The target is a DnaB-like helicase N-terminal domain-containing protein from Nostoc, possibly just one domain of it: MIVIPYTYTEEPNFKPDNNRLPPCNTEAEELVLGGIFLDPNAIYQVKDRLRPEHFYIGAHKDIYQACLSVCKKGLPTGGPSGLLHVTSWLSDHDLLARIGGRNKLATLVDRTVSAVNIDSLAGLIIINANRREVIRTANELEYLAYDTQTEWTDICVAFENKTLKRKSAHREENGS

Our starting binder is a nanobody, numbered sequentially along its chain: EVQLVESGGGLVQAGGSLRLSCVASGITYPLVLMAWYRQPPGNERDWVATIFAGLPSYADSVKGRFTVSRDNAKNTLYLQMNSLEPEDTATYYCWDFFGDIWGQGTLVTVSS

Predicted starting complex, target first:
Amino acid sequence: MIVIPYTYTEEPNFKPDNNRLPPCNTEAEELVLGGIFLDPNAIYQVKDRLRPEHFYIGAHKDIYQACLSVCKKGLPTGGPSGLLHVTSWLSDHDLLARIGGRNKLATLVDRTVSAVNIDSLAGLIIINANRREVIRTANELEYLAYDTQTEWTDICVAFENKTLKRKSAHREENGS
Amino acid sequence: EVQLVESGGGLVQAGGSLRLSCVASGITYPLVLMAWYRQPPGNERDWVATIFAGLPSYADSVKGRFTVSRDNAKNTLYLQMNSLEPEDTATYYCWDFFGDIWGQGTLVTVSS
Repeated sequence: MIVIPYTYTEEPNFKPDNNRLPPCNTEAEELVLGGIFLDPNAIYQVKDRLRPEHFYIGAHKDIYQACLSVCKKGLPTGGPSGLLHVTSWLSDHDLLARIGGRNKLATLVDRTVSAVNIDSLAGLIIINANRREVIRTANELEYLAYDTQTEWTDICVAFENKTLKRKSAHREENGS
Repeated sequence: EVQLVESGGGLVQAGGSLRLSCVASGITYPLVLMAWYRQPPGNERDWVATIFAGLPSYADSVKGRFTVSRDNAKNTLYLQMNSLEPEDTATYYCWDFFGDIWGQGTLVTVSS
């Protein structure tokens, strides 16, 4: 049995700069999830391009994964029925307490006025996730440049590979 | 812990009206999904009406006759029941989805 911490606030794969806050839009994350809960059809606006890994807040990532999983079963993710399915999925996977319980889900619904235009909000989530990946790559290249045992030609190859892969990943996510 | 108390039940003639109230106290989270259920004598609880983020929905058997509403200032859920029929005789319960909390119920008897 793996003990999972109950506090779950940061994206697992991102190490922030000491002097700058990471790019994120937590309000957009809340509004997308709340919109999915308000309207049984809202998830179809975003499911083809928004992935759990794009979320900065770990609880939001898990909630969205639940929504995608319920959606894959052909079940609604919004309205009273959808909330039941998503809540049940989170409970069955031992995630409900970790994401903040039923209170977190109720709060997401309460803060959300409309499920209209959640595609636009998903764009903000994706762009900030892409910016965080650029920062991660830059940090890796900076570390490599300081490593005096790395040959200059290897540094040049790494620069080229990491920037080319960055461009391909950016095109795929923004093409959504 | 959220507590729900229903009131407003009683004896009424067929064709009459009643308004049920469900007062919520001990609220620690938004009550965004609440519902009315009823249990006819000797039967299981049946869904009556739901209010979700201000949007009502109704069972077919009560649509057009019953209206669910909520007064946020008073933390009270209402069920306005019009054109009552003997088949509406039941104990009516208020339910909060996120807390999975039920009230104690209020009896409605509709006589012929």

The site is mostly helical. The target offers a hydrophobic patch around Leu38, Pro80, Leu83 and Leu84, beside a more polar stretch from Arg102 to Asp110. The nanobody meets it with Tyr29, Pro30, Val32 and Leu33 in CDR1, Phe52 in CDR2, and Phe97 and Phe98 in CDR3.

Every structure and binding effect here is predicted by computation, not measured. Each mutant is built from, and compared with, the best design so far, which we call the reference. All mutations are in the nanobody.

We begin with Phe97 to Ala and Phe98 to Glu. These rings cover the target's Leu83, Leu84, Leu105 and Ala106, and both residues make backbone hydrogen bonds to its Arg102. The calculation disfavors the mutant. It finds no reliable binding arrangement, plausibly because so much hydrophobic cover is gone, though we cannot divide the blame.

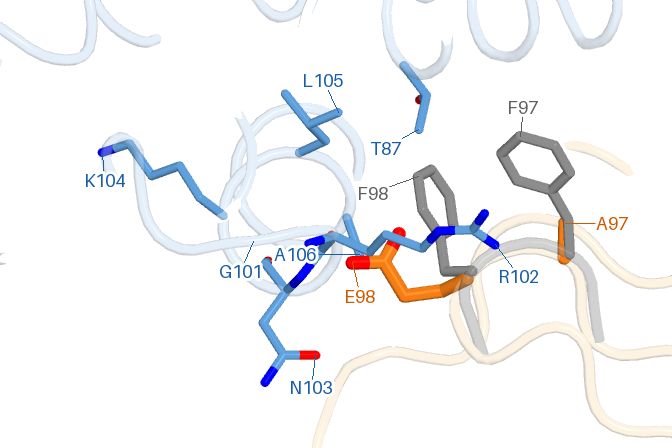
Phe97 to Ala and Phe98 to Glu on the reference pose near target Arg102 and Ala106, with old side chains gray, new ones orange and target residues blue. Here and below, any dashes link polar atoms that lie close in one sampled model; only those that persist from model to model count as bonds in the text.

Now take Leu33 to Lys, where the leucine rests on the target's Pro80. This is predicted to diminish binding. The nanobody has no dependable placement, and a charge probably suits this nonpolar spot poorly.

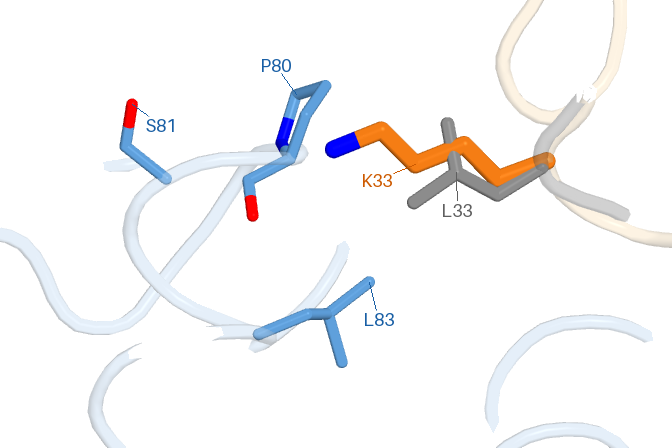
Leu33 to Lys, overlaid on the reference pose beside target Pro80 and Leu83.

What about Pro30 to Phe? The proline lies against the target's Ala106, Thr107 and Asp110. The modelled interface deteriorates. The pose becomes uncertain, perhaps because a rigid, bulky ring fits badly along this partly polar edge.

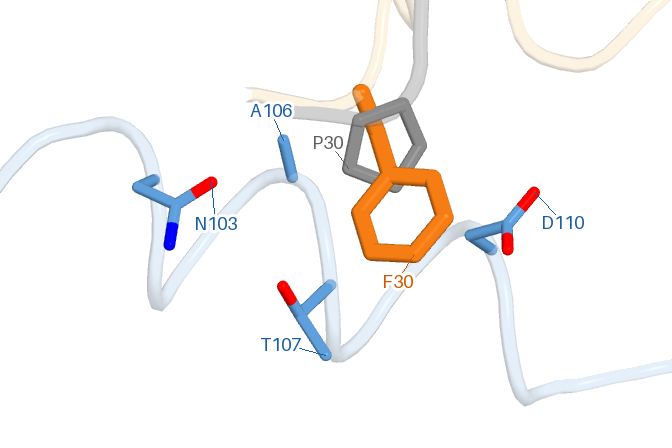
Pro30 to Phe near target Ala106, Thr107 and Asp110.

At the same position we have Pro30 to Lys, together with Phe98 to His, which replaces the ring touching target Leu83, Arg102, Leu105 and Ala106. The modelled interface improves greatly, and this mutant becomes the reference.

Lys30 lies against the target's Asp110, while His98 hydrogen-bonds to its Asn103 and touches Ala106. Elsewhere, the binder's Thr50, Trp95 and Phe97 pick up target Pro80, Leu84 and Thr87, respectively, as Tyr29 leaves Asn103 and Val32 leaves Val109. Polar side chains seem to suit this polar stretch, but neither mutation can take the credit alone.

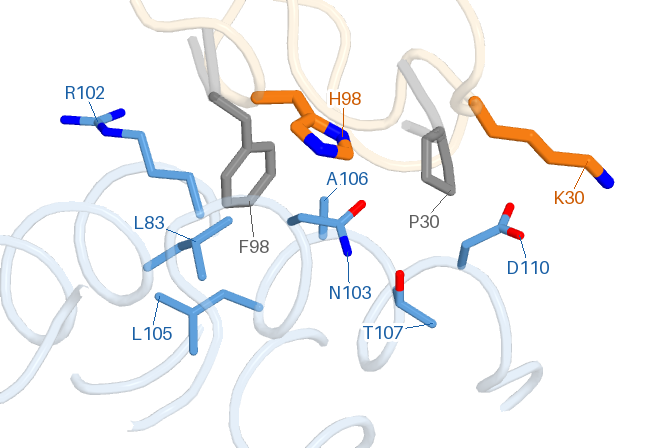
Pro30 to Lys and Phe98 to His, with target Asn103, Ala106 and Asp110.

Consider Leu33 to Phe with Ala53 to Met. The leucine sits on target Pro80, and the CDR2 alanine only grazes Leu38 and Val109. The pair is disfavored by the calculation. Yet Phe33 extends to target Leu83 and Leu84, Met53 meets Val109, and Phe97 gains Ala106. These added contacts do not explain the result.

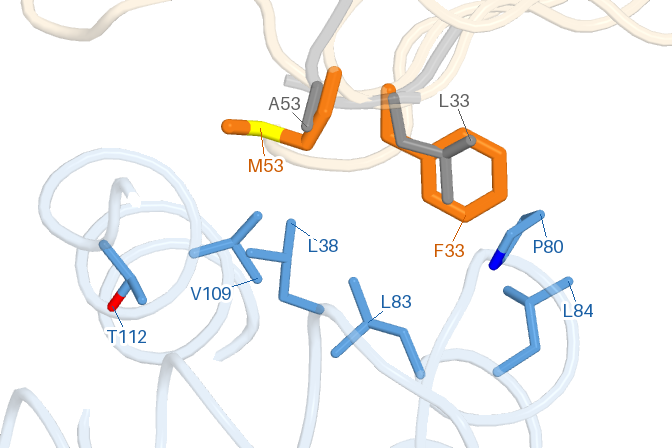
Leu33 to Phe and Ala53 to Met among target Leu38, Pro80, Leu83, Leu84 and Val109.

Phe97 to Tyr adds a hydroxyl to the ring lying on target Leu83, Leu84, Thr87 and Arg102. It is predicted to boost binding, so we carry it forward. Tyr97 keeps that packing and the backbone bond to Arg102, and adds a hydrogen bond to Thr87, the likely source of the gain.

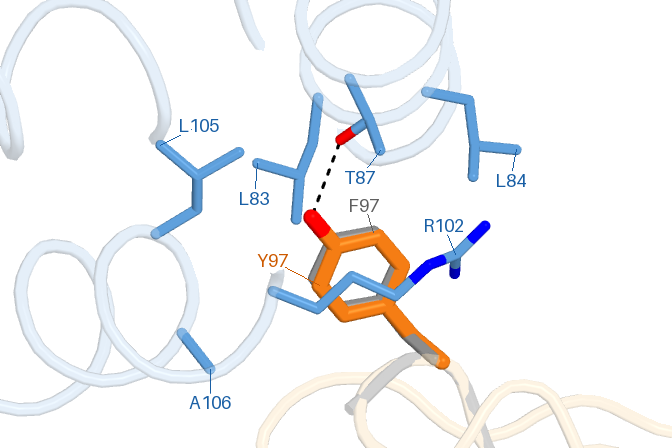
Phe97 to Tyr beside target Leu83, Leu84, Thr87 and Arg102.

Next come Val32 to His and Tyr97 to Gln. The valine touches target Ala106 and Asp110, and the tyrosine spans the leucines and Thr87. The modelled interface deteriorates sharply, with no trustworthy pose. Glutamine can hydrogen-bond but probably cannot replace the ring's packing, and His32 may contribute too.

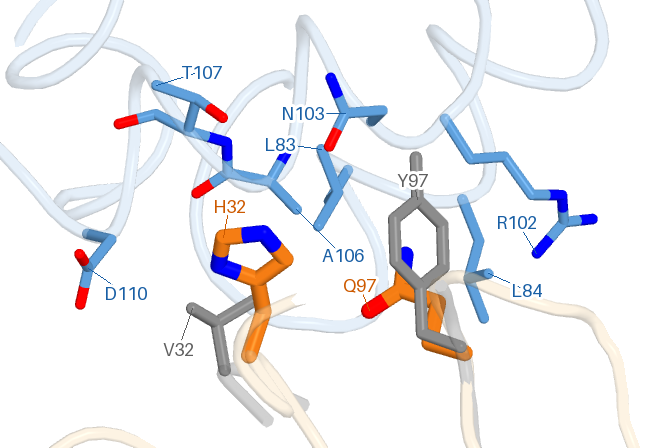
Val32 to His and Tyr97 to Gln, placed on the reference pose near target Leu83, Leu84, Ala106 and Asp110.

Within CDR1, we combine Val32 to Ile and Leu33 to Tyr, replacing the residues on target Ala106 and Asp110 and on Pro80, respectively. The calculation favors this mutant, and both mutations join the reference.

Ile32 now contacts the target's Val109 and Asp110. Tyr33 spreads across Pro80, Leu83 and Leu84 and hydrogen-bonds to the Pro80 backbone, while the binder's Phe52 settles against Leu83. Together, the larger side chains appear to cover the hydrophobic surface more fully.

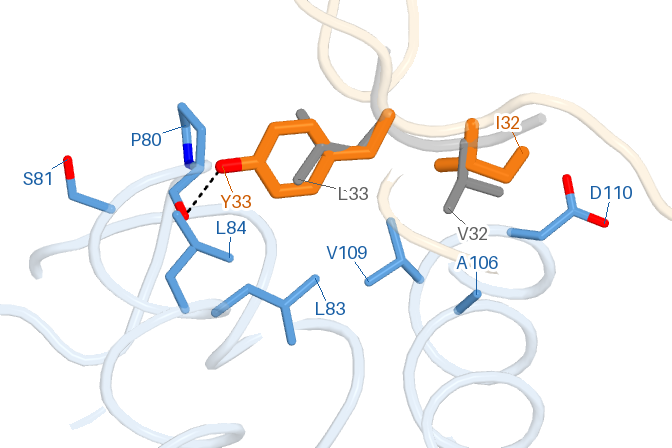
Val32 to Ile and Leu33 to Tyr, with target Pro80, Leu83, Leu84, Val109 and Asp110.

Suppose we move the tyrosine along by one, with Tyr97 to Ala and His98 to Tyr. The old residues hydrogen-bond to target Thr87 and Asn103, respectively. This is predicted to diminish binding substantially.

Ala97 only brushes the target's Leu84. Tyr98 takes over the former tyrosine's contacts, including the Thr87 bond, and the nanobody shifts. Its Tyr29 and Lys30 gain contacts around target Asn103, but Tyr33 loses Leu83 and its bond to Pro80, and Thr50 also leaves Pro80. Filling the same spot from the neighboring position seems to pull the rest out of register.

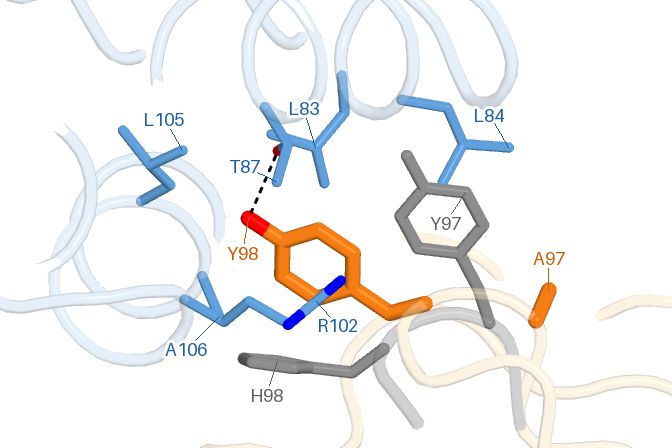
Tyr97 to Ala and His98 to Tyr near target Leu83, Leu84, Thr87 and Arg102, with the old binder laid onto the new pose.

Tyr97 to His, on its own, changes the ring that covers target Leu83 and Leu84 and bonds to Thr87. The calculation strongly disfavors it. No convincing pose emerges, which suggests that a smaller, more polar ring is a poor match for those leucines.

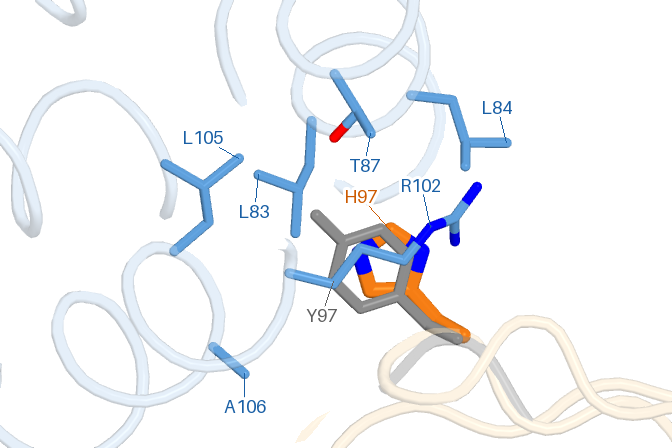
Tyr97 to His, superimposed on the reference pose by target Leu83, Leu84 and Thr87.

Now we pair Ile32 to Ser with Tyr97 to Phe. The isoleucine touches target Val109 and Asp110, and the tyrosine supplies the Thr87 bond. Here the modelled interface deteriorates.

Ser32 hydrogen-bonds to the target's Asp110 but gives up Val109, and a salt bridge between binder Lys30 and Asp110 disappears. Phe97 reaches target Leu105 and Ala106 but cannot bond to Thr87. The gains apparently fail to repay the losses.

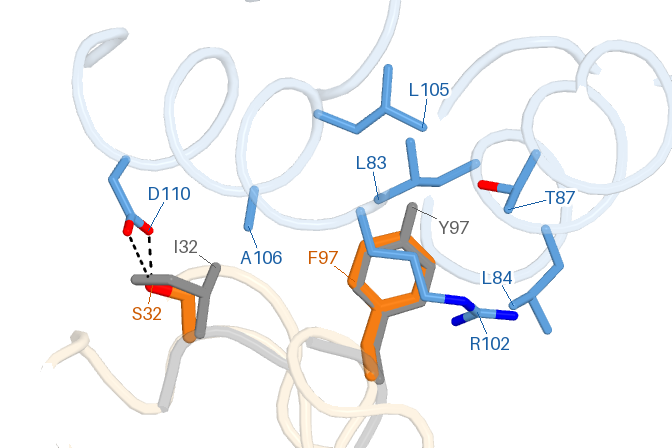
Ile32 to Ser and Tyr97 to Phe, with target Leu83, Thr87, Ala106 and Asp110.

Tyr97 to Phe and His98 to Phe restore the original CDR3, replacing the partners of target Thr87 and Asn103. The predicted effect is to diminish binding greatly. Phe98 contacts target Leu105, Ala106 and Val109, but both of those hydrogen bonds vanish. Binder Tyr33, Thr50 and Phe52 also lose Leu84, Pro80 and Val109, respectively. The polar groups may therefore help to seat the whole nanobody.

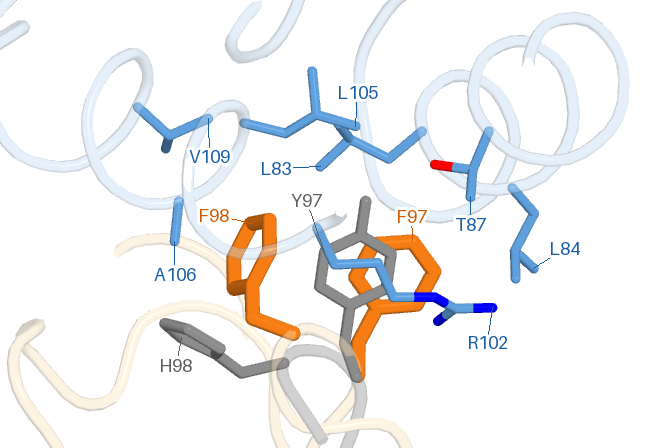
Tyr97 to Phe and His98 to Phe beside target Thr87, Arg102, Leu105, Ala106 and Val109.

Tyr33 to Phe removes the hydroxyl from a residue that covers target Pro80, Leu83 and Leu84 and bonds to the Pro80 backbone. The modelled interface is about as good as before, and the reference keeps its tyrosine. Phe33 retains the packing, so the hydrogen bond seems dispensable. This also casts suspicion on Met53 in the earlier pairing with Phe33, although the background differed.

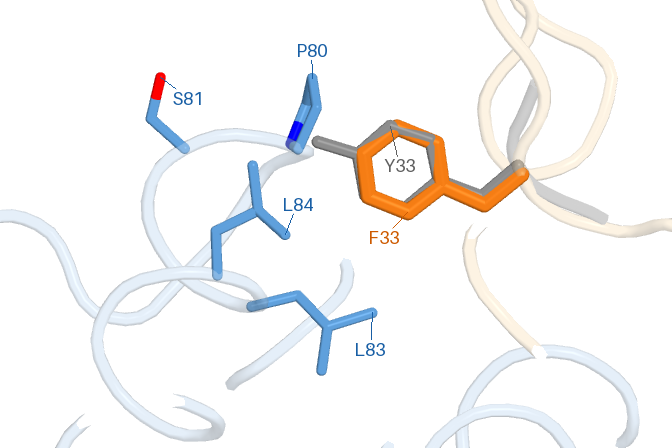
Tyr33 to Phe against target Pro80, Leu83 and Leu84.

Then there is Tyr33 to Trp with Tyr97 to Ile, changing both rings that share target Leu83 and Leu84. This mutant is heavily disfavored by the calculation, and its placement is unresolved. Tryptophan may be too large, or branched isoleucine a poor substitute for a flat ring, or both.

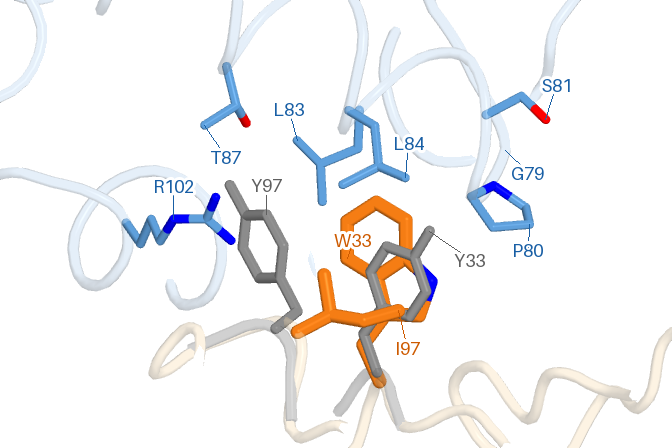
Tyr33 to Trp and Tyr97 to Ile, set on the reference pose near target Pro80, Leu83, Leu84 and Thr87.

Turn to Phe52 to His, with Asp100 to Asn in CDR3. Phe52 nestles among target Leu38, Gly79, Pro80, Leu83 and Val109, while Asp100 forms a salt bridge with Arg102. The modelled interface deteriorates severely, leaving no credible pose. One mutation puts polarity into a hydrophobic patch and the other removes a complementary charge, so either could be responsible.

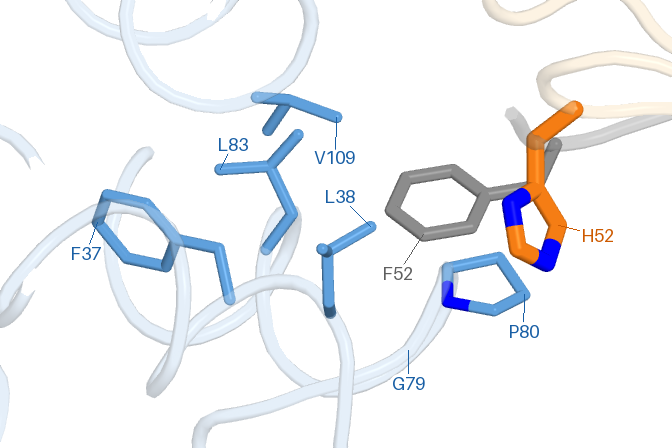
Phe52 to His, displayed on the reference pose among target Leu38, Pro80, Leu83 and Val109.

Phe52 to Tyr alters that same ring, accompanied by Tyr97 to Gly at the position covering target Leu83, Leu84 and Thr87. The combination is predicted to diminish binding markedly. No well-defined complex results. Losing the side chain at 97 could be enough, so we learn little about tyrosine at 52.

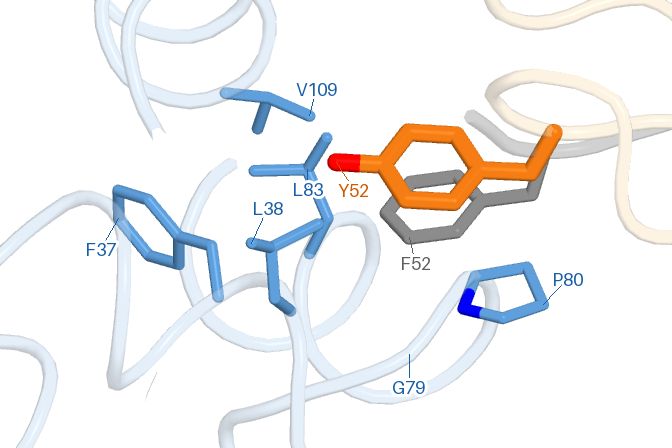
Phe52 to Tyr, mapped onto the reference pose by target Leu38, Gly79, Pro80 and Val109.

The best design overall therefore carries Pro30 to Lys, Val32 to Ile, Leu33 to Tyr, Phe97 to Tyr and Phe98 to His. The calculation strongly favors it over the start and is confident in its interface: EVQLVESGGGLVQAGGSLRLSCVASGITYKLIYMAWYRQPPGNERDWVATIFAGLPSYADSVKGRFTVSRDNAKNTLYLQMNSLEPEDTATYYCWDYHGDIWGQGTLVTVSS

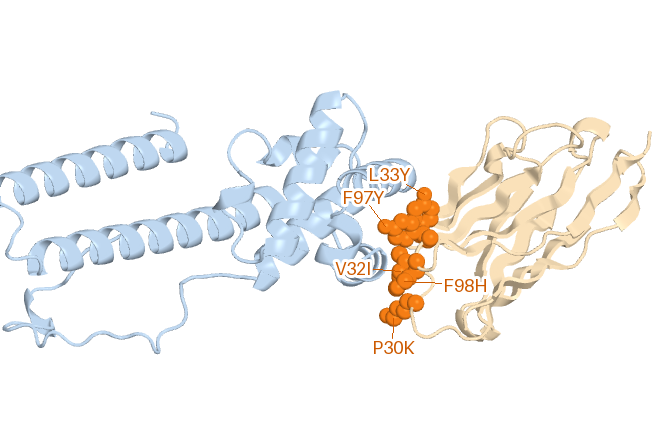
The whole final complex, with the target pale blue, the binder pale orange and side chains that differ from the start as orange spheres.

So what does this target want? The predictions favor aromatic rings over its Pro80, Leu83 and Leu84 patch. The clearest preference is tyrosine at binder position 97, where it also bonds to target Thr87. Position 33 takes tyrosine or phenylalanine. Phe52 and Ile32 extend the hydrophobic cover to target Val109, with Thr50 and Trp95 supporting the patch.

Along the polar stretch, the favored design pairs binder Lys30 with target Asp110, His98 with Asn103, and Asp100 with Arg102. The individual worth of these, as of Ile32 and Phe52, is less certain, because those substitutions were tested in pairs.

The predictions argue against lysine at 33, phenylalanine at 30, and shrinking or relocating the ring at 97. They also caution against adding hydrophobic contacts at the expense of the polar pairings around the rim.